Client: The site's signature is a loop arginine, next to a lysine, facing the antibody's acidic side chains. The target is an antibiotic biosynthesis monooxygenase from the Bacteroidota/Chlorobiota group.

Target: MAFTAVSKFEVRNNMEDQVRKAFINRPKLVENADGFIGLNVISPKENPAEFWLITHWKSEDHFHHWHDHHRSESHKGIPKGLKLVKRSFELRYFDHITS

Starting antibody Fv: VH: EVQLVESGGGLVQPGGSLRLSCAASGFTSDYYYANWVRQAPGKGLEWVGEIENFFGGSTTHYAESVKGRFTISRDDSKNSLYLQMNSLKTEDTAVYYCAREPMGVLTGSGPYNYMEPWGQGTTVTVSS VL: DIVMTQTPLSLSVTPGQPASISCKSSQSLLHKNGKNYLNWVLQKPGQSPQRLIYEASKRDSGVPDRFSGSGSGTDFTLKISRVEAEDVGVYYCMQELDDETFGQGTKLEIK

The two are predicted to dock like this:
Amino acid sequence: MAFTAVSKFEVRNNMEDQVRKAFINRPKLVENADGFIGLNVISPKENPAEFWLITHWKSEDHFHHWHDHHRSESHKGIPKGLKLVKRSFELRYFDHITS
Amino acid sequence: EVQLVESGGGLVQPGGSLRLSCAASGFTSDYYYANWVRQAPGKGLEWVGEIENFFGGSTTHYAESVKGRFTISRDDSKNSLYLQMNSLKTEDTAVYYCAREPMGVLTGSGPYNYMEPWGQGTTVTVSS
Amino acid sequence: DIVMTQTPLSLSVTPGQPASISCKSSQSLLHKNGKNYLNWVLQKPGQSPQRLIYEASKRDSGVPDRFSGSGSGTDFTLKISRVEAEDVGVYYCMQELDDETFGQGTKLEIK
């Protein structure tokens, strides 16, 4: 069953442009993960400091395998000095209903 | 249920170095805030620095009094954080605590943050 | 740096009586998300610190409801409605809006 994981967070130190650039220029490592379908990075129009990372997978197990085994690989590309709003981070899991 | 244990403290001369460790039992998440906080004898709490860990990466921030001398790092395979202290001064004499807070919750339920109990601390004495 | 100022620095309280500790910050701790990034931390004698209150007014798990936090912006208060012997220790306010900064601490004693 197709699966979606959504994470969101908010930047507090005015580094949202650097974060946008980092996502645009990311090394695309997750694209090579087994079961990966797609990724979208979006930001609310009313709050440009907030970011949503949406990933789509062939199954929940594919996401957990990638998430649990590749978490240390992604530390490159995080802007130096980035600060997040405390307790703004959320990771949610979704069942795919239809497209 | 998560416990933090600091270690690596000791007696060192001014200008020396020490590496402190903070080991977490039962922790498996890459999403957390972690802090080093110190307390000089008879004094209040002083923030030393922070690591914010997310997306498999991290950022670090330091108090001005230690910037350039102290470095926070992590080893996820050992559920451990480190404080590398270089160019130590007598004013760095303190008990050093680590504290961690999960960055968020899965599924969006409840408060994001159940602060893990602070460790017991490890004592650093800088004296000639 | 955000400076945190606590008053009083010392309290001596008869058991069963209320206690109140004030904390002022040099700049607003109210974020545009509507939250105040102010914590209260207790260090009991011989123990490691523990968080009591986060986001100015939210009690951490296991914290008795006789502890309450209030305030917004630059002015914050911790109240203990009925002080008990186990409440002795040093109370710190701490901001976490921009890095972390502790107040000087307020020592609470039973007389």
């Amino acid at each position: 069953m197709a699966f979606t994981a959504v994470s969101k967070f908010e930047v507090r130190n005015n580094m949202e442009d650097q974060v946008r650039k980092a996502f645009i220029n990311r090394p695309k490592l997750v694209e090579n993960a087994d079961g990966f379908i797609g990724l979208n990075v979006i930001s609310p129009k009313e709050n440009p400091a907030e970011f949503w990372l949406i990933t789509h997978w062939k199954s929940e197990d594919h996401f957990h395998h990638w998430h649990d085994h590749h978490r240390s690989e992604s530390h490159k590309g995080i802007p130096k000095g980035l600060k997040l709003v405390k307790r703004s981070f959320e990771l949610r899991y979704f069942d795919h209903i239809t497209s | 249920e998560v416990q933090l244990v600091e270690s690596g403290g000791g007696l060192v001369q001014p200008g020396g170095s020490l590496r402190l460790s903070c080991a977490a039992s039962g922790f498996t998440s890459d999403y957390y805030y972690a802090n080093w906080v110190r307390q000089a004898p008879g004094k209040g709490l002083e923030w030393v620095g922070e690591i914010e860990n997310f997306f498999g990466g991290s950022t670090t921030h330091y108090a001005e009094s230690v910037k350039g001398r102290f470095t926070i790092s992590r080893d996820d395979s050992k559920n451990s954080l480190y404080l590398q202290m270089n160019s130590l001064k007598t004013e760095d004499t303190a008990v050093y605590y680590c504290a961690r807070e999960p960055m968020g919750v899965l599924t969006g339920s409840g408060p994001y943050n159940y602060m893990e109990p602070w460790g017991q601390g490890t004592t650093v004495t800088v004296s000639s | 740096d955000i400076v945190m100022t606590q008053t009083p620095l010392s309290l001596s309280v008869t058991p069963g009586q209320p206690a109140s500790i004030s904390c002022k910050s040099s700049q607003s701790l109210l974020h545009k998300n509507g939250k105040n990034y102010l914590n209260w931390v207790l260090q009991k004698p011989g123990q490691s610190p523990q968080r009591l209150i986060y986001e100015a007014s939210k009690r951490d798990s296991g914290v008795p409801d006789r502890f309450s936090g209030s305030g917004s912006g630059t002015d914050f208060t911790l109240k203990i409605s009925r002080v008990e012997a186990e409440d002795v220790g040093v109370y710190y306010c701490m901001q976490e809006l921009d890095d972390e900064t502790f107040g000087q601490g307020t020592k609470l004693e039973i007389k």

Consultant: That is R87, beside K86. Every structure and outcome here is computed, with no assay behind it. Numbering is sequential along each chain; antibody residues are marked heavy or light, and unmarked ones are the target's.

Client: Quick check on heavy F55R + heavy L106S + light K32S: gain, loss, or wash?

Consultant: A predicted loss. Heavy 55 trades packing against F9 and L53 for hydrogen bonds to S74 and H75, while heavy 106 largely lets go of Y93. Light 32 stays peripheral. Losing nonpolar contact may be the cost.

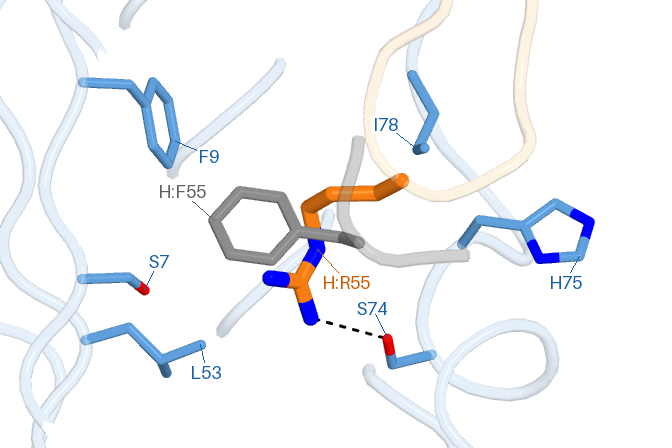
Heavy F55R, old side chain gray and new orange, with target F9, L53, S74 and H75 in blue. Each close-up shows one of several predicted models, with close polar atoms joined by dashes; only those that persist from model to model count as bonds in the text.

Client: Is heavy G56Q + heavy G108F likely to gain or lose affinity?

Consultant: Likely to lose a great deal. Heavy G56 grazes R71, S72 and H75, and heavy G108 has no stable contact. The variant cannot be placed reliably, so the cause is unclear.

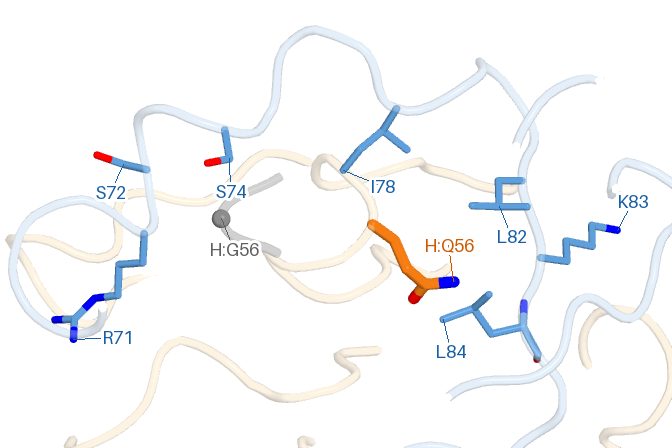
Heavy G56Q, overlaid on the earlier pose, near target R71, S72 and L84.

Client: Is heavy G56S + heavy T59Q + light Y54W enhancing, neutral, or detrimental?

Consultant: Neutral, as modelled. Heavy S56 reaches L84, heavy 59 shifts its hydrogen bonding from the L82 backbone to P79 and G81, and either ring at light 54 rests against R87. The starting sequence remains the working design.

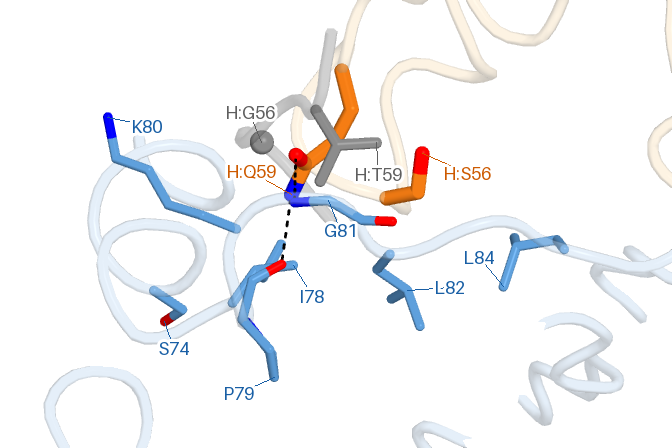
Heavy T59Q + heavy G56S with target P79, G81, L82 and L84.

Client: Is heavy F54M + heavy F55I a weaker or stronger partner?

Consultant: Neither, by prediction, so it is set aside. Heavy 54 moves from L84 to F9, I78 and F89; heavy 55 keeps L53 and exchanges F9 for S7 and W66. This greasy patch seems to accept other hydrophobic shapes.

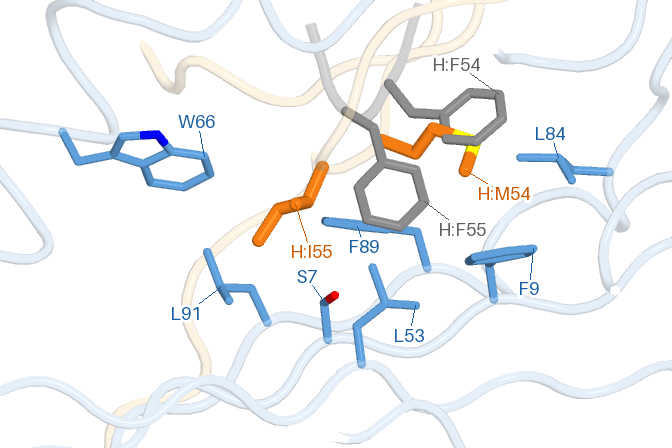
Heavy F54M + heavy F55I with target F9, L53, W66 and F89.

Client: Would heavy L106G + light H31Y + light L97Y bind more weakly than the working design, or more strongly?

Consultant: More strongly, the prediction says, and all three mutations carry forward. Heavy 106 gives up Y93, but it and heavy G104 now hydrogen-bond to L91, backbone to backbone; perhaps glycine lets the loop settle against that strand. Heavy Y31 and heavy Y112 gain bonds to R71 and the F89 backbone, respectively. The light-chain tyrosines preserve contacts with V85 and R12.

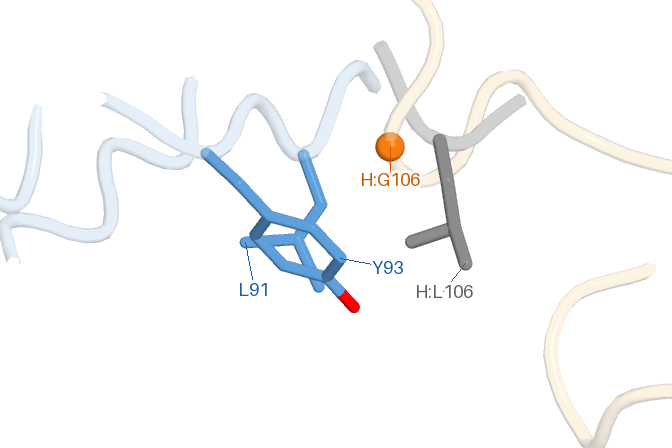
Heavy L106G with target L91 and Y93.

Client: Heavy E101Y + light Y31L + light Y97M: gain, loss, or wash?

Consultant: A computed loss. Both light positions keep their contacts, but heavy 101 forfeits its salt bridge to R87, a plausible cause since tyrosine is uncharged.

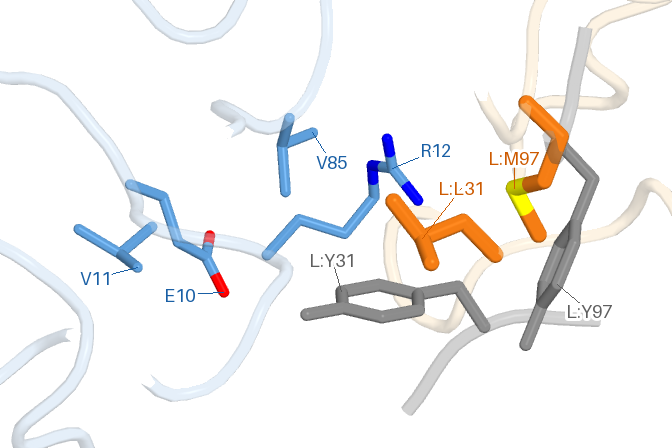
Light Y31L + light Y97M with target E10, R12 and V85.

Client: Should heavy G104N + heavy Y112M + light Y37P gain or lose affinity?

Consultant: It is expected to lose. Heavy 104 keeps its backbone bond to L91. Removing the tyrosines probably matters more: heavy 112 leaves R87 and F89, and light 37 leaves K86.

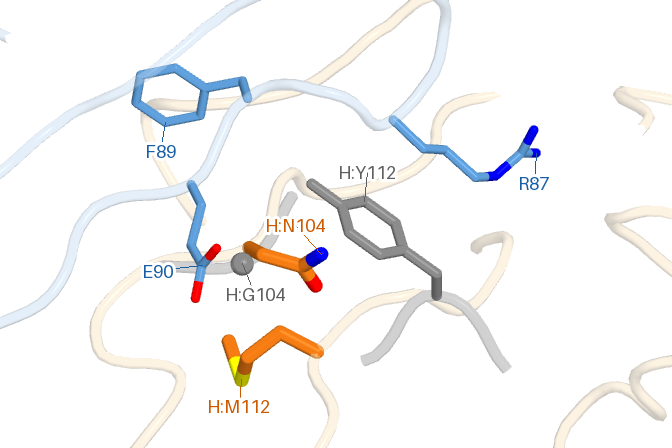
Heavy G104N + heavy Y112M with target R87, F89 and E90.

Client: How would you classify heavy Y31D + heavy F55R + heavy Y112D?

Consultant: Detrimental, by prediction. Heavy 31 loses H67, R71, F89 and L91, and heavy 112 disengages too; short aspartates apparently cannot replace those rings. Heavy 55 leaves F9 and L53 for H67, F89 and L91, bringing its positive charge near R71.

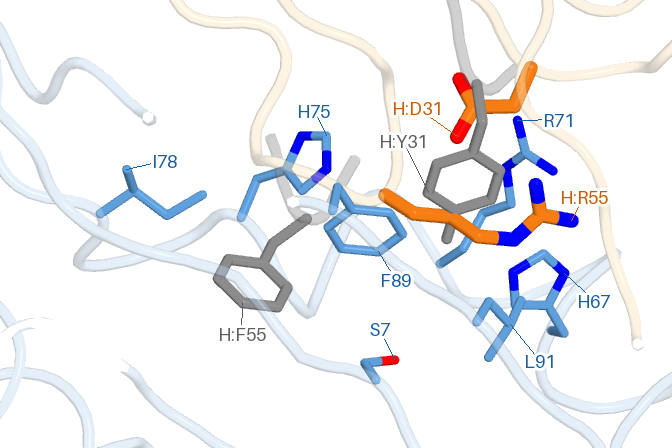
Heavy F55R + heavy Y31D with target H67, R71, F89 and L91.

Client: Does heavy G106L + light Y37V make a weaker or stronger partner?

Consultant: Much weaker, as computed. Heavy L106 retains the L91 bond and adds packing against R92, but light V37 hardly reaches K86. Heavy Y112 and light E55 also lose contacts with R87, suggesting a loosened hold on the basic loop.

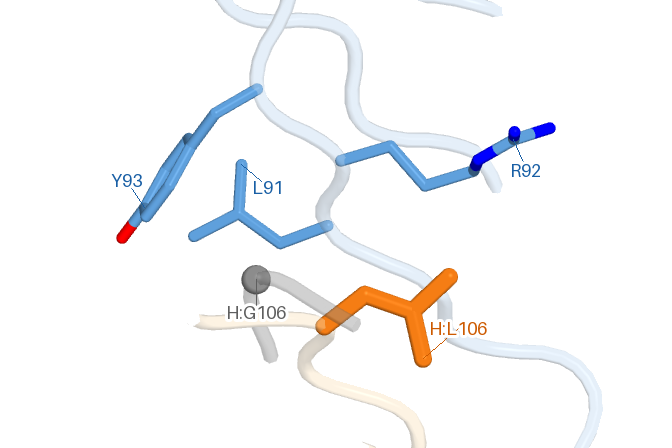
Heavy G106L with target L91, R92 and Y93.

Client: Would heavy Y31D + heavy F55A weaken or strengthen binding?

Consultant: The prediction is much weaker binding. Heavy 31 again loses its contacts, and heavy A55 touches F89 in place of F9, L53, H75 and I78. Shrinking both aromatics probably leaves this surface poorly covered.

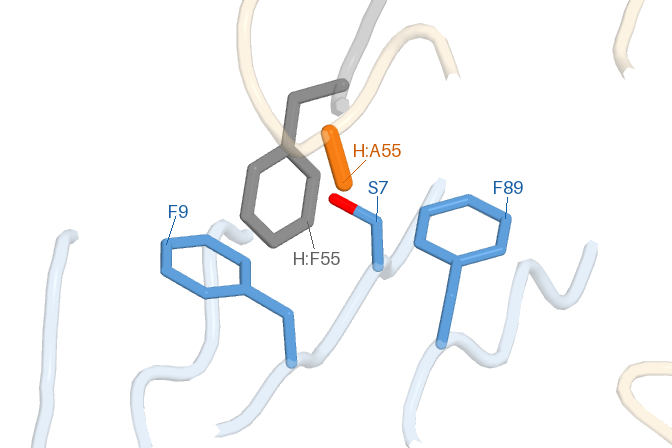
Heavy F55A, with the earlier binder overlaid on the new pose, near target S7, F9 and F89.

Client: Gain, loss, or wash for heavy E101D + heavy Y112P + light E55R?

Consultant: A large predicted loss. Heavy 101 and light 55 both surrender salt bridges to R87, and heavy 112 loses R87 and F89. A new bond from light R55 to the K86 backbone seems poor compensation.

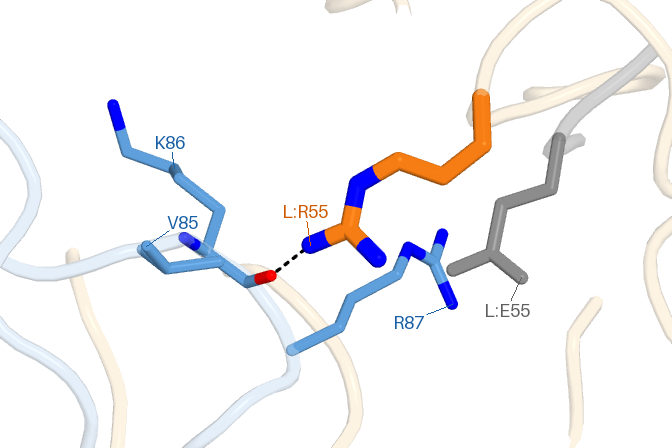
Light E55R with target V85, K86 and R87.

Client: Is affinity likely to rise or fall with heavy E52I + heavy F55E?

Consultant: It is predicted to rise, making this the working design. Heavy E55 gives up F9 and I78 but keeps L53, reaches F89 and hydrogen-bonds to S7, whose hydroxyl suits a carboxylate. Heavy 52 only grazes L84 either way, and light E96 gains a salt bridge to K86. Either mutation could be responsible.

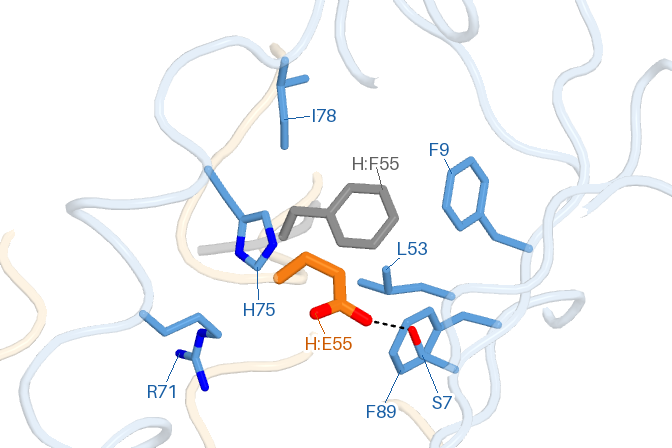
Heavy F55E with target S7, F9, L53 and F89.

Client: Classify heavy P102S + heavy Y112Q: enhancing, neutral, or detrimental?

Consultant: Detrimental, as modelled. Neither position holds the target steadily before or after, so direct contacts don't explain it. The effect may be indirect, since heavy Y31 loses H67 and its packing against R71.

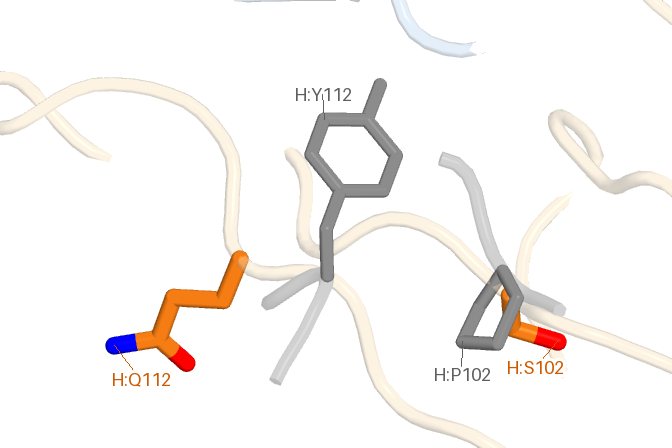
Heavy Y112Q + heavy P102S, with the earlier binder overlaid on the new pose and no target residue near enough to draw.

Client: Is heavy P111E + light K32R + light E100R a weaker or stronger partner?

Consultant: Stronger, by prediction, and all three are kept. Where lysine merely brushes E10 and N47, light R32 forms a salt bridge and a hydrogen bond, respectively. That may outweigh light 100 exchanging its K86 salt bridge for a like-charge encounter. Heavy 111 stays out of contact.

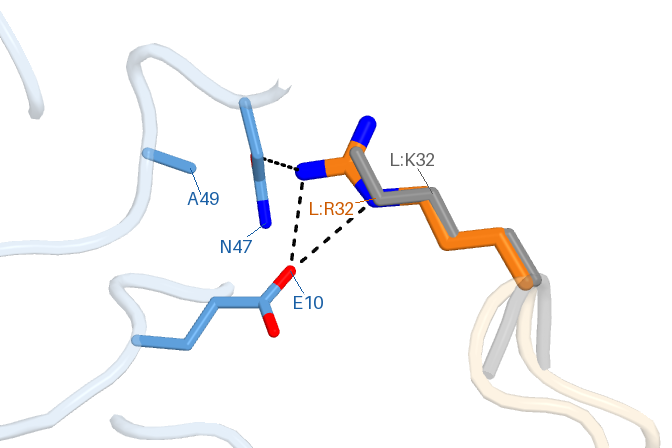
Light K32R with target E10, N47 and A49.

Client: Would heavy I52E + heavy G106R bind more weakly or more strongly?

Consultant: More weakly, as computed. Heavy 52 swaps packing against L84 for a bond to its backbone. Heavy R106 reaches Y93 but loses its backbone bond to L91, although heavy V105 gains one. These trades leave no obvious culprit.

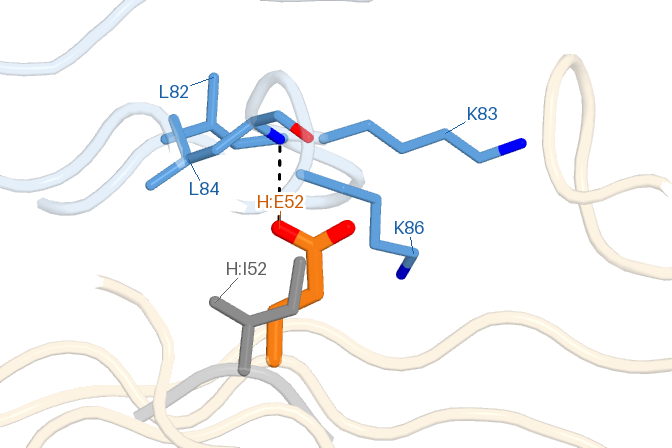
Heavy I52E with target L82, K83, L84 and K86.

Client: Quick check on heavy G56D + light R32Q + light E55G: gain, loss, or wash?

Consultant: An expected loss. Light Q32 keeps only a hydrogen bond to E10, light G55 abandons R87, and heavy 56 shifts its backbone bond from H75 to K76. The missing salt bridges probably hurt.

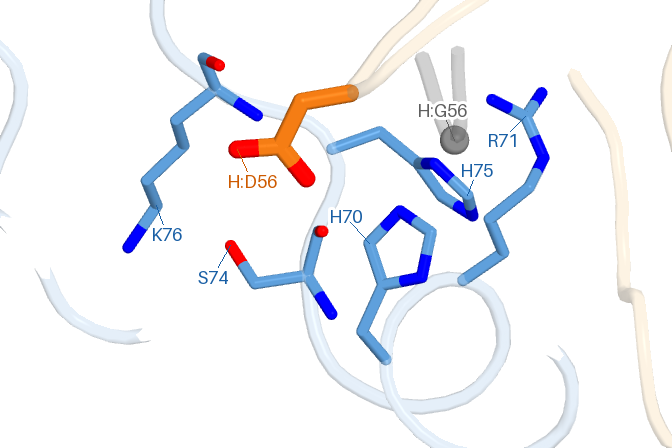
Heavy G56D with target R71, H75 and K76.

Client: Is heavy F54S + heavy T107L likely to gain or lose affinity?

Consultant: It is predicted to lose heavily. Heavy F54 nestles among F9, I78, L82, L84 and F89, whereas serine just skims R71, presumably leaving that hydrophobic pocket unfilled. Heavy Y31 also loses H67 and F89. Heavy 107 has no stable contact either way.

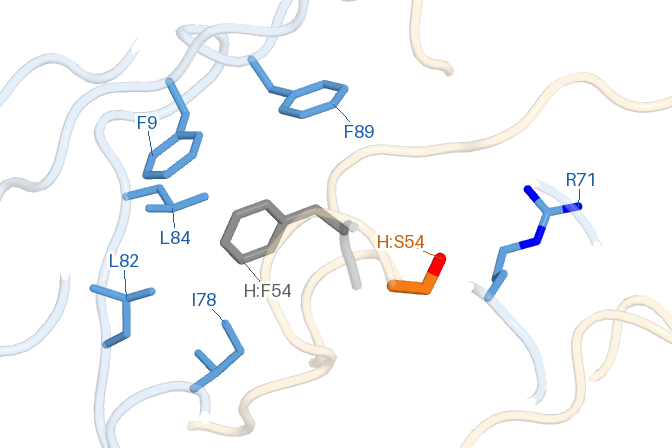
Heavy F54S with target F9, I78, L82, L84 and F89.

Client: Which design comes out best?

Consultant: The one carrying heavy E52I + heavy F55E + heavy L106G + heavy P111E + light H31Y + light K32R + light L97Y + light E100R. It is predicted to be far better than the start, with a confidently modelled interface.

Its sequence: VH: EVQLVESGGGLVQPGGSLRLSCAASGFTSDYYYANWVRQAPGKGLEWVGEIINFEGGSTTHYAESVKGRFTISRDDSKNSLYLQMNSLKTEDTAVYYCAREPMGVGTGSGEYNYMEPWGQGTTVTVSS VL: DIVMTQTPLSLSVTPGQPASISCKSSQSLLYRNGKNYLNWVLQKPGQSPQRLIYEASKRDSGVPDRFSGSGSGTDFTLKISRVEAEDVGVYYCMQEYDDRTFGQGTKLEIK

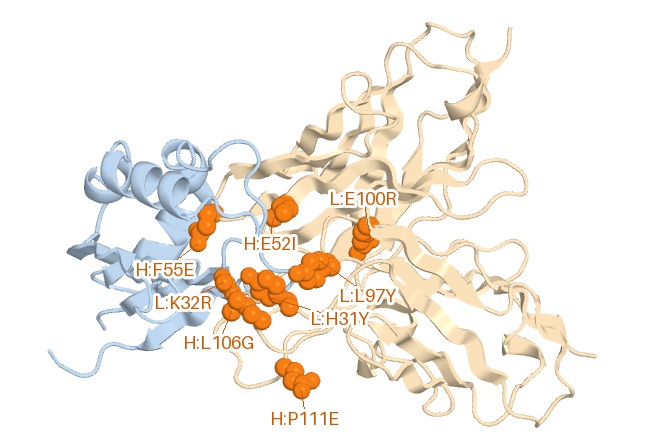
The final complex, target pale blue and binder pale orange, with side chains that differ from the start as orange spheres.

Client: What does this target want from a binder?

Consultant: The predictions favor acids around its basic loop: heavy E101 and light E55 at R87, heavy E50 and light E96 at K86, and light D98 and light D99 at K83. Light R32 supplies the opposite charge for E10.

They also favor a large hydrophobic side chain at heavy 54, tyrosine at heavy 31 against H67 and R71, and tyrosines at light 37 and heavy 112. Glycine suits heavy 106 beside the L91 strand, while heavy 55 accommodates a sizeable hydrophobe or a glutamate reaching S7.

Because mutations come in groups, each preference is an inference. Still, the predictions argue against stripping the acids from R87, shrinking those aromatic anchors to small residues, or placing arginine at heavy 55 or heavy 106.